The starting design is a nanobody of 115 residues, and its target is a HesB/IscA family protein from the Rhizobium/Agrobacterium group. Proteins of this family are known for their part in building iron-sulfur clusters. Residues are numbered sequentially along each chain, not by an antibody scheme.

Target sequence: MTSILNITAAAAERIRELAVANDGKPLRLSVVKSGCSGNKYDMKFVDQADPADEKVSDNGTDILVDPHSLLMVFGMTIDWKEDRFGRQFTFDNPLEAGRCGCGESFHV

Starting design: EVQLVESGGGLVQAGESLRLSCAASGSIAGFALPGWYRQPPGKQREGVAAILASGRKIYAESVKGRFAISKANAKNTVYLQMNSLRPEDTAVYYCKVLARGRTYWGQGTQVTVSS

Co-folded model of the target and the binder:
Amino acid sequence: MTSILNITAAAAERIRELAVANDGKPLRLSVVKSGCSGNKYDMKFVDQADPADEKVSDNGTDILVDPHSLLMVFGMTIDWKEDRFGRQFTFDNPLEAGRCGCGESFHV
Amino acid sequence: EVQLVESGGGLVQAGESLRLSCAASGSIAGFALPGWYRQPPGKQREGVAAILASGRKIYAESVKGRFAISKANAKNTVYLQMNSLRPEDTAVYYCKVLARGRTYWGQGTQVTVSS
């Protein structure tokens, strides 16, 4: 089993809940370019798995990872938090060097 | 404890080649998810190449076709062959592995490509 990144128990449970609500579609993680001149994490349910995607399993759930994004997310932890900012997935990425002033983008 | 030591850096002319090596020592029995990262002068560190557990090799688009990652399990060593070097490849190159849930970095080796 390859452990490219980690998914906490809280995040894994939330992903399974959302998968039921989305007809069991796989969840895909990618890193996309942001308008804040950086990178942004993107998680979407997709109609079908791309054979080129990497599957990551942790805490009883699977996600797909865009292979072009892999170098930027090795060792990252995906968590689920409920705080004053709402209920959202968070990304704790040891490769991040900083985020842009808007808080929605990062660079490594 | 795992220690990673990079070697093979240096000063070269554009168009030349270098081969970087990363030797693991200490308690690690083998590499897991070995990779190469680089930090250009005044810029953030960026990913260069990695080998997944499946054996799949991934490259940054800027180096695809020019760089090749490989490993020699018997020598506990990962390599980065860098061909057709350009001045923008100038950086400190770091070896990284993920083992036993922890990320290990080497100290880095300088590669300088002059025009």

In the starting model, the binder sits against the target's N-terminal stretch (T2, I4), strand residue E54, and a patch formed by L70, L71, F74 and L95. Binder residue L33 in CDR1 rests on T2 and I4. In CDR2, A50 touches F74, L52 reaches I4, E54 and F74, and I58 covers L70. R56 forms a salt bridge with E54, and its side chain also hydrogen-bonds to the backbone of A52. From the framework, Y37 and W105 both lean on L95, while Q44 meets H107 and V108. The structures and the outcomes alike are computed: each result is a predicted change in binding, and none has been measured.

## A50Y with K96Y

Q: Two swaps enter the starting design together: A50Y in CDR2 and K96Y in CDR3. Each brings in a large aromatic ring. What happens to predicted binding?

A: The pair is predicted to weaken binding, so the starting design remains the best design so far. Before the swaps, A50 packs against the target's F74 and K96 only grazes it. The model gives no trustworthy placement for either tyrosine, so the contacts cannot explain the loss, and nothing here shows which swap is to blame.

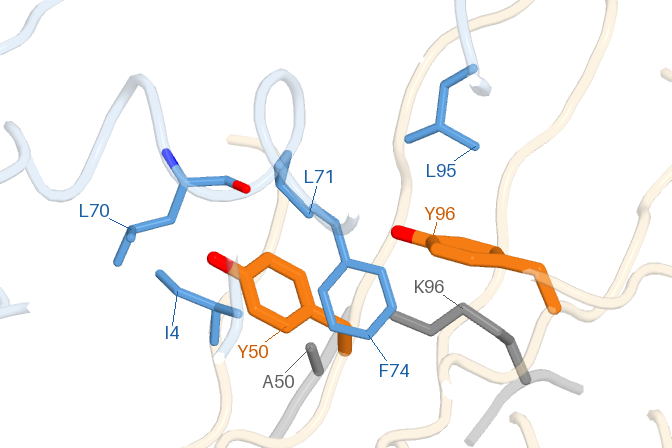
Close-up of A50Y and K96Y, with the old side chains gray, the new ones orange, and target residues I4, L70, L71, F74 and L95 blue. Here and below, any dashes link polar atoms that lie close in one sampled model; a bond that most other predictions lack is treated as absent in the text.

## L98V

Q: L98 lies in CDR3. What does the shorter nonpolar side chain of L98V do?

A: The predicted effect is negative, and the best design so far is unchanged. L98 has only slight contact with the target's S3 and I4, and V98 is not placed reliably. One possible reason is that valine, being smaller, offers less nonpolar surface to I4.

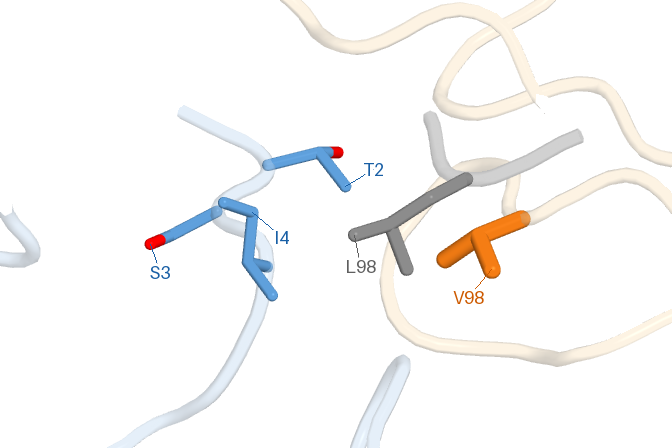
Close-up of L98V with target residues T2, S3 and I4.

## T103N

Q: T103, also in CDR3, has no steady contact with the target. T103N trades its small side chain for one ending in an amide. Does that matter?

A: It does: the swap is predicted to strengthen binding, and this mutant becomes the best design so far. The N103 side chain hydrogen-bonds to the backbone of the target's G75 and packs against G75 and P94. The likely reason is that the polar amide suits exposed backbone. Elsewhere, R45 now packs on L95, and the backbone of R100 hydrogen-bonds to T2.

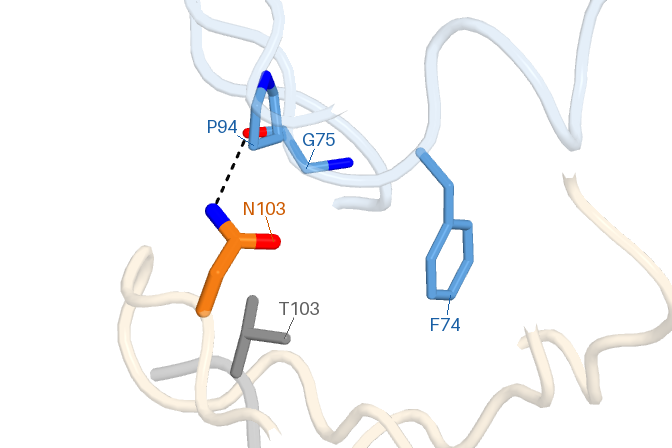
Close-up of T103N with target residues F74, G75 and P94.

## I58V

Q: With N103 in place, I58V trims a nonpolar CDR2 side chain slightly. How does the mutant compare?

A: The predicted effect is neutral, so the swap is not carried forward. I58 packs on the target's L70 and L71, while V58 keeps only L71. K96 also loses F74, and R100 loses its hydrogen bond to T2. Valine is still nonpolar, which may be enough for this greasy patch.

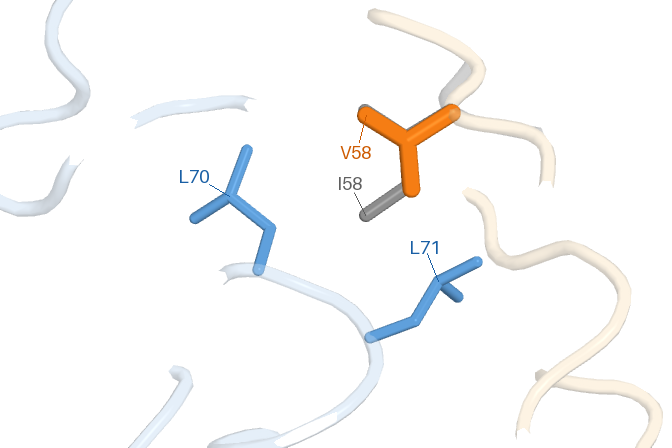
Close-up of I58V with target residues L70 and L71.

## L33V

Q: L33V makes a similar small trim, this time in CDR1. Is the result similar?

A: No, this one is computed to be favorable, and V33 joins N103 in the best design so far. L33 touches T2, I4 and F74; V33 keeps the two nonpolar partners, I4 and F74, and gives up T2. K96 loses its packing on F74 as well. The contact list shrinks, so it does not explain the gain.

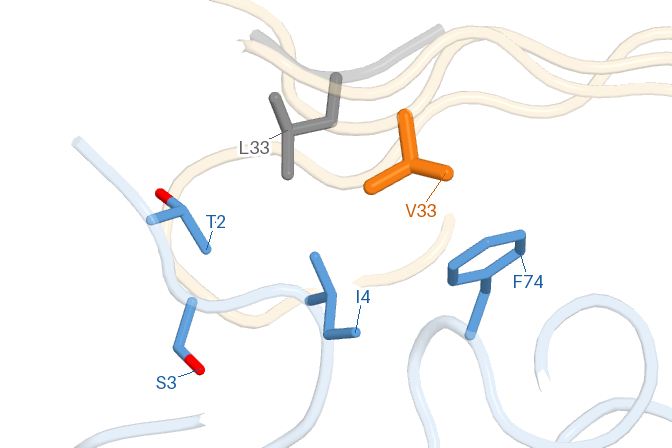
Close-up of L33V with target residues T2, S3, I4 and F74.

## G30S with P34V

Q: Two CDR1 swaps come together, G30S and P34V. Can residues without steady target contact change the outcome?

A: Apparently so: the pair is predicted to boost binding, and both swaps are carried forward. Neither S30 nor V34 gains a steady target contact. Nearby, the Y37 side chain now hydrogen-bonds to the backbone of L71, and L52 packs on I4. The effect may therefore be indirect, through the binder's own loop, but the two swaps cannot be separated.

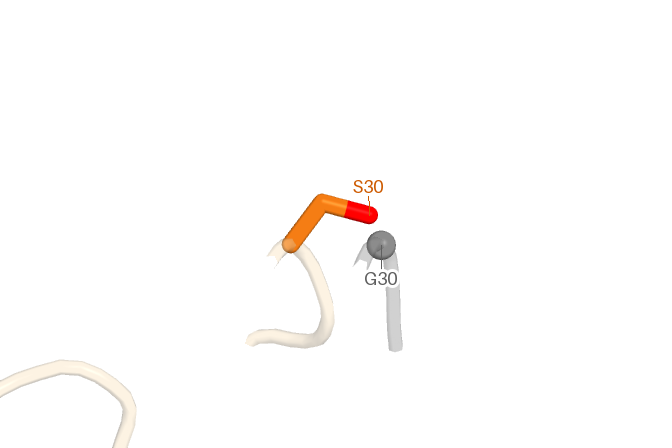
Close-up of G30S, where no target residue is close enough to be drawn.

## I58V in the new background

Q: The best design so far now carries N103, V33, S30 and V34. Does I58V behave differently here?

A: It is computed to make no real difference, and I58 stays. Both the isoleucine and the valine pack on the target's L70 and L71. The two side chains are alike in character and close in size, which fits the level result.

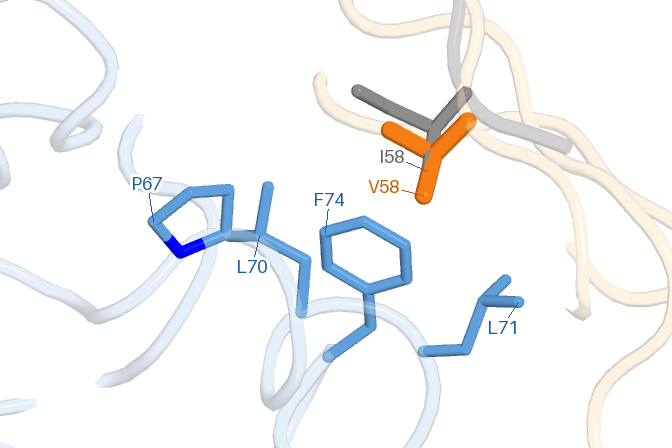
Close-up of I58V with target residues P67, L70, L71 and F74.

## L52F

Q: L52 sits in CDR2. L52F replaces it with a bulkier, aromatic side chain. Better or worse?

A: Worse: the swap is predicted to diminish binding, and L52 is kept. L52 packs on I4, E54 and F74, whereas F52 packs on I4, E54 and L70. A50 loses F74 too. New contacts to T2 from S30, F31 and A32 do not make up for this in the prediction. The larger ring may simply fit less well beside F74.

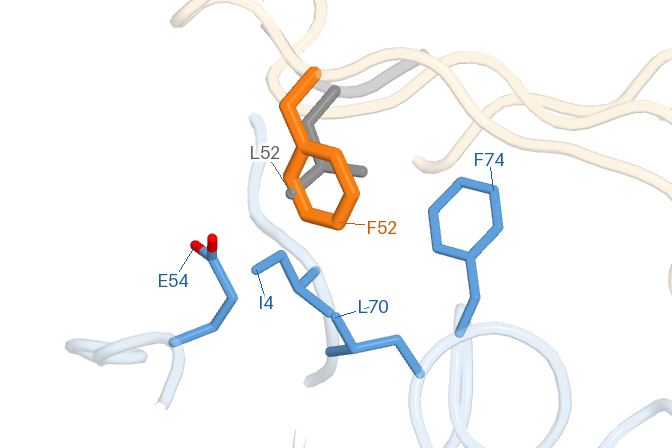
Close-up of L52F with target residues I4, E54, L70 and F74.

## V33K

Q: V33K puts a long, charged side chain where a small nonpolar one sits in CDR1. What follows?

A: The predicted effect is strongly negative, and the best design so far stands. K33 gains hydrogen bonds to T2 and to the backbone of T2 and S3, and it still packs on F74, but it loses I4. L52 also loses I4, and A50 loses F74. A plausible reason is the cost of burying a charge in a nonpolar spot, which the new hydrogen bonds do not repay.

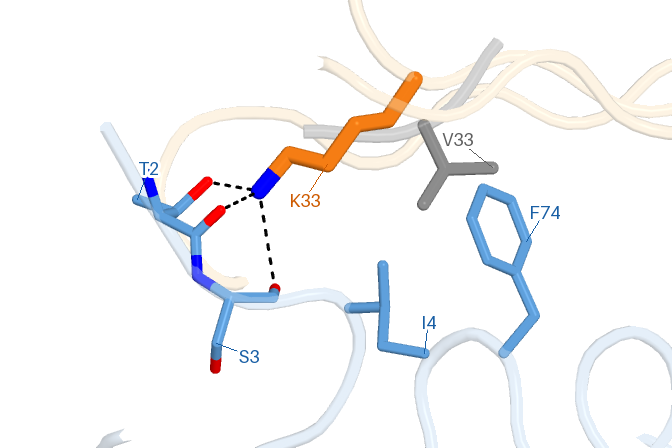
Close-up of V33K with target residues T2, S3, I4 and F74.

## V33T

Q: Threonine is close to valine in size but carries a hydroxyl. Is V33T tolerated?

A: It is computed to be unfavorable, and V33 remains. T33 holds on to F74 but not I4, while A50 and L52 both lose F74. Since size barely changes, the added polarity is the likelier problem.

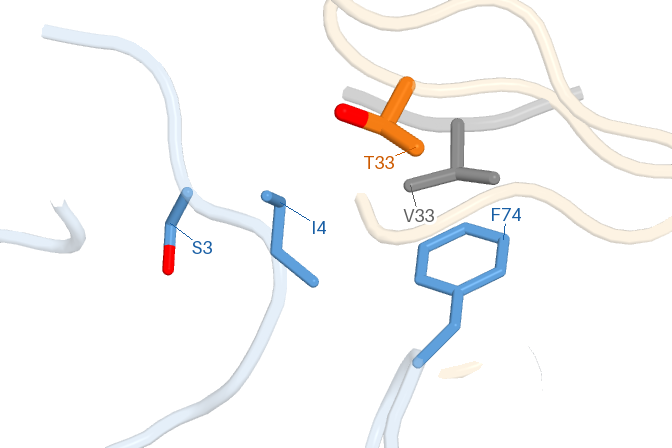
Close-up of V33T with target residues S3, I4 and F74.

## V33A

Q: V33A stays nonpolar but removes bulk. Does that suit the site?

A: This swap, too, is predicted to weaken binding, and it is dropped. A33 still meets F74 but no longer I4, and L52 loses I4 as well. Alanine is probably too small to fill the space that valine covers.

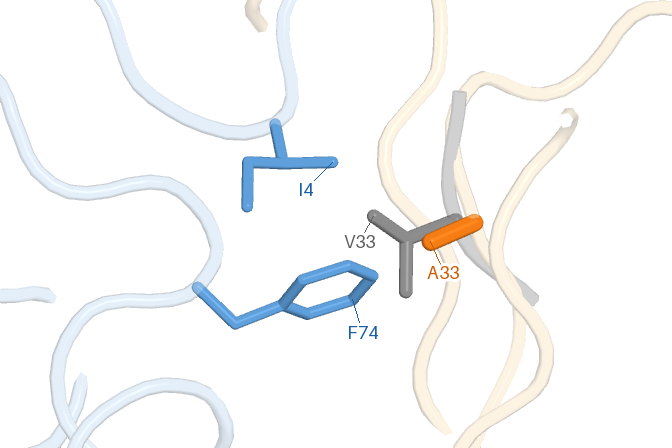
Close-up of V33A with target residues I4 and F74.

## K96R

Q: K96R, in CDR3, keeps the positive charge but changes the shape. What is the effect?

A: The prediction is about level, so K96 stays. Both side chains hydrogen-bond to the backbone of the target's F74, and R96 adds packing on F74 and L95. Against that, R45 loses L95, L52 loses I4, and the backbone of G101 loses its hydrogen bond to N6. These gains and losses may roughly cancel.

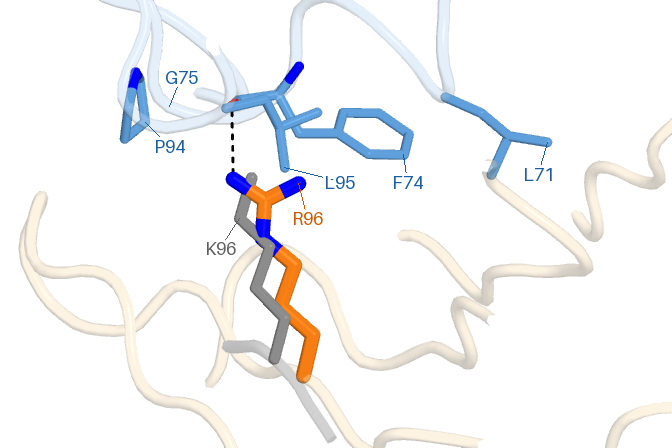
Close-up of K96R with target residues L71, F74, G75, P94 and L95.

## G101Y

Q: G101 has no side chain. What does the large ring of G101Y do at this CDR3 position?

A: The predicted effect is negative, and glycine is kept. The backbone of G101 hydrogen-bonds to the target's N6; Y101 packs on N6 instead, and that hydrogen bond is gone. R45 also loses L95. The bulk of the ring may keep the loop from sitting as closely.

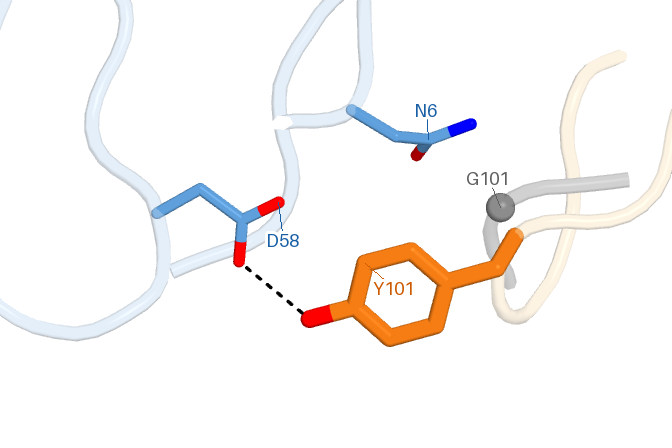
Close-up of G101Y with target residues N6 and D58.

## I58W with N103Y

Q: Two aromatic swaps arrive together, I58W in CDR2 and N103Y in CDR3. How does this mutant fare?

A: It is predicted to weaken binding by a large margin, and neither swap is kept. W58 packs on E54, L70 and F74 but leaves L71. Y103 trades its G75 contacts for a hydrogen bond to the backbone of F74 and packing on P94 and L95. The whole pose shifts, and V33 and L52 both lose I4. This mutant alone cannot assign the blame.

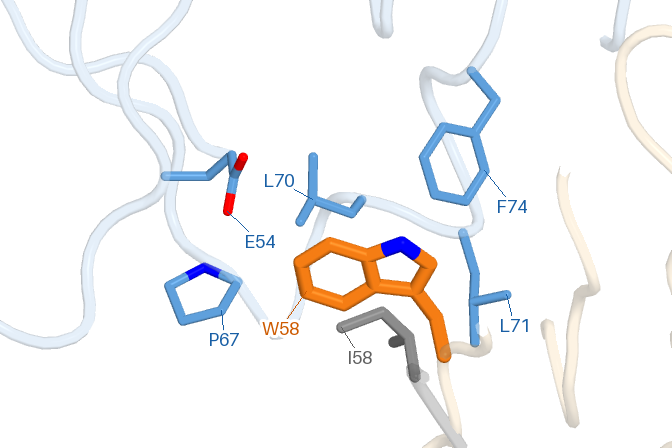
Close-up of I58W with target residues E54, P67, L70, L71 and F74.

## N103Y

Q: Here N103Y is made without a partner. What does it do alone?

A: Alone, it is computed to be strongly unfavorable, so it could account for much of the previous loss, though the part played by W58 stays unknown. Y103 packs on F74, P94 and L95 and hydrogen-bonds to the backbone of F74, but the link to G75 is lost. So is the K96 hydrogen bond to F74. The ring is probably too bulky for the place asparagine fills.

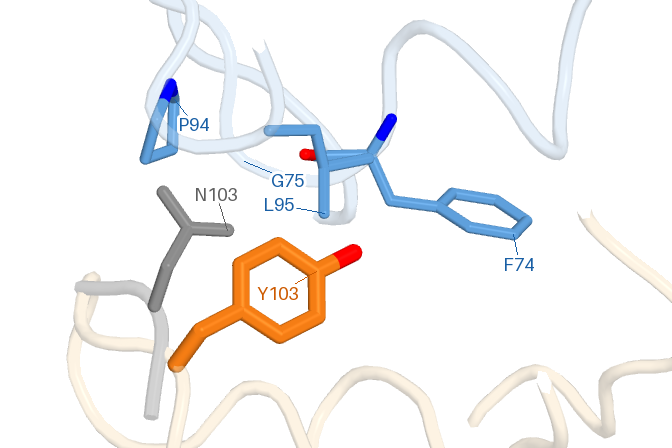
Close-up of N103Y with target residues F74, G75, P94 and L95.

## R56L

Q: R56L replaces a charged CDR2 side chain with a nonpolar one. What is the cost or benefit?

A: There is a cost: the swap is predicted to diminish binding, and R56 stays. R56 forms a salt bridge with the target's E54 and hydrogen-bonds to the backbone of A52. L56 just brushes E54. Leucine has no charge to pair with the glutamate, which is the likely reason.

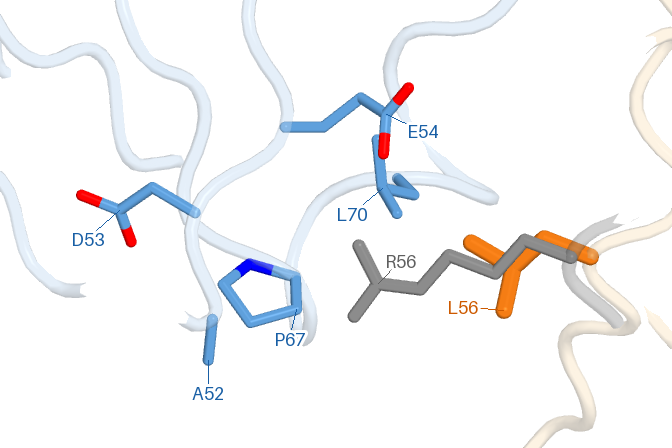
Close-up of R56L with target residues A52, D53, E54, P67 and L70.

## Y59M

Q: Y59 lies at the edge of CDR2. Does Y59M, which removes the ring, change anything?

A: Hardly: the predicted effect is neutral, and Y59 is kept. Tyrosine and methionine alike make only marginal contact with the target's L71, so there is probably little here to win or lose.

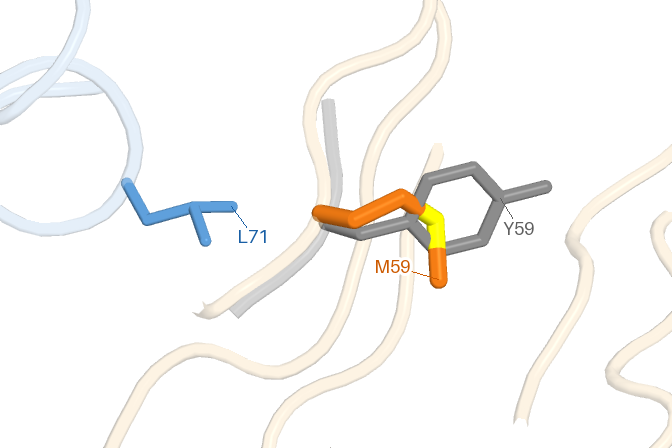
Close-up of Y59M with target residue L71.

## The final design

The overall best is the mutant carrying T103N, L33V, G30S and P34V. It is predicted to bind far better than the starting design, and its modelled interface is confident.

Final design: EVQLVESGGGLVQAGESLRLSCAASGSIASFAVVGWYRQPPGKQREGVAAILASGRKIYAESVKGRFAISKANAKNTVYLQMNSLRPEDTAVYYCKVLARGRNYWGQGTQVTVSS

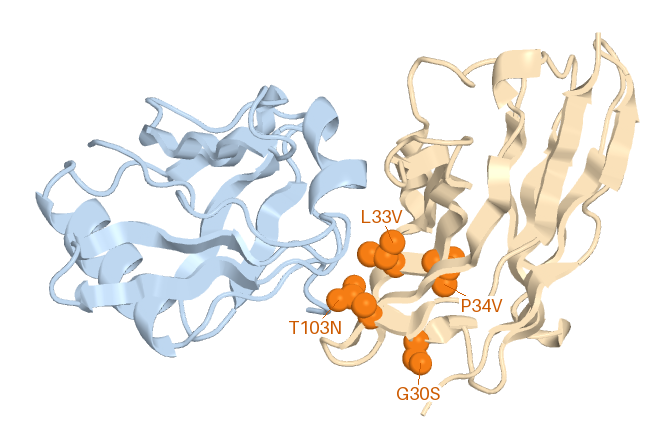
The whole final complex, with the target pale blue, the binder pale orange, and the side chains that differ from the start shown as orange spheres.

## What this target wants from a binder

The predictions favor a compact nonpolar center facing the target's I4, L70, L71 and F74. At position 33, valine is preferred to leucine, alanine, threonine and lysine, so both size and polarity seem to count. Position 52 favors leucine over phenylalanine, and position 98 leucine over valine. Position 58 accepts isoleucine or valine equally; tryptophan was tried only alongside a harmful swap, so its own effect is open.

Around that center, polar groups need matching partners. Arginine at 56 answers E54, and asparagine at 103 suits the G75 backbone better than threonine or tyrosine. Position 96 takes lysine or arginine, while position 101 favors glycine over tyrosine. Position 59 matters little between tyrosine and methionine. S30 and V34 help as a pair, without steady contacts of their own.

What to avoid, on these predictions, is a charge at 33, the loss of charge at 56, and a bulky ring at 52, 101 or 103. Tyrosines at 50 and 96 fare badly together, but their separate effects are unknown. New contacts alone are no guarantee: several mutants gain some and are still predicted to bind less well.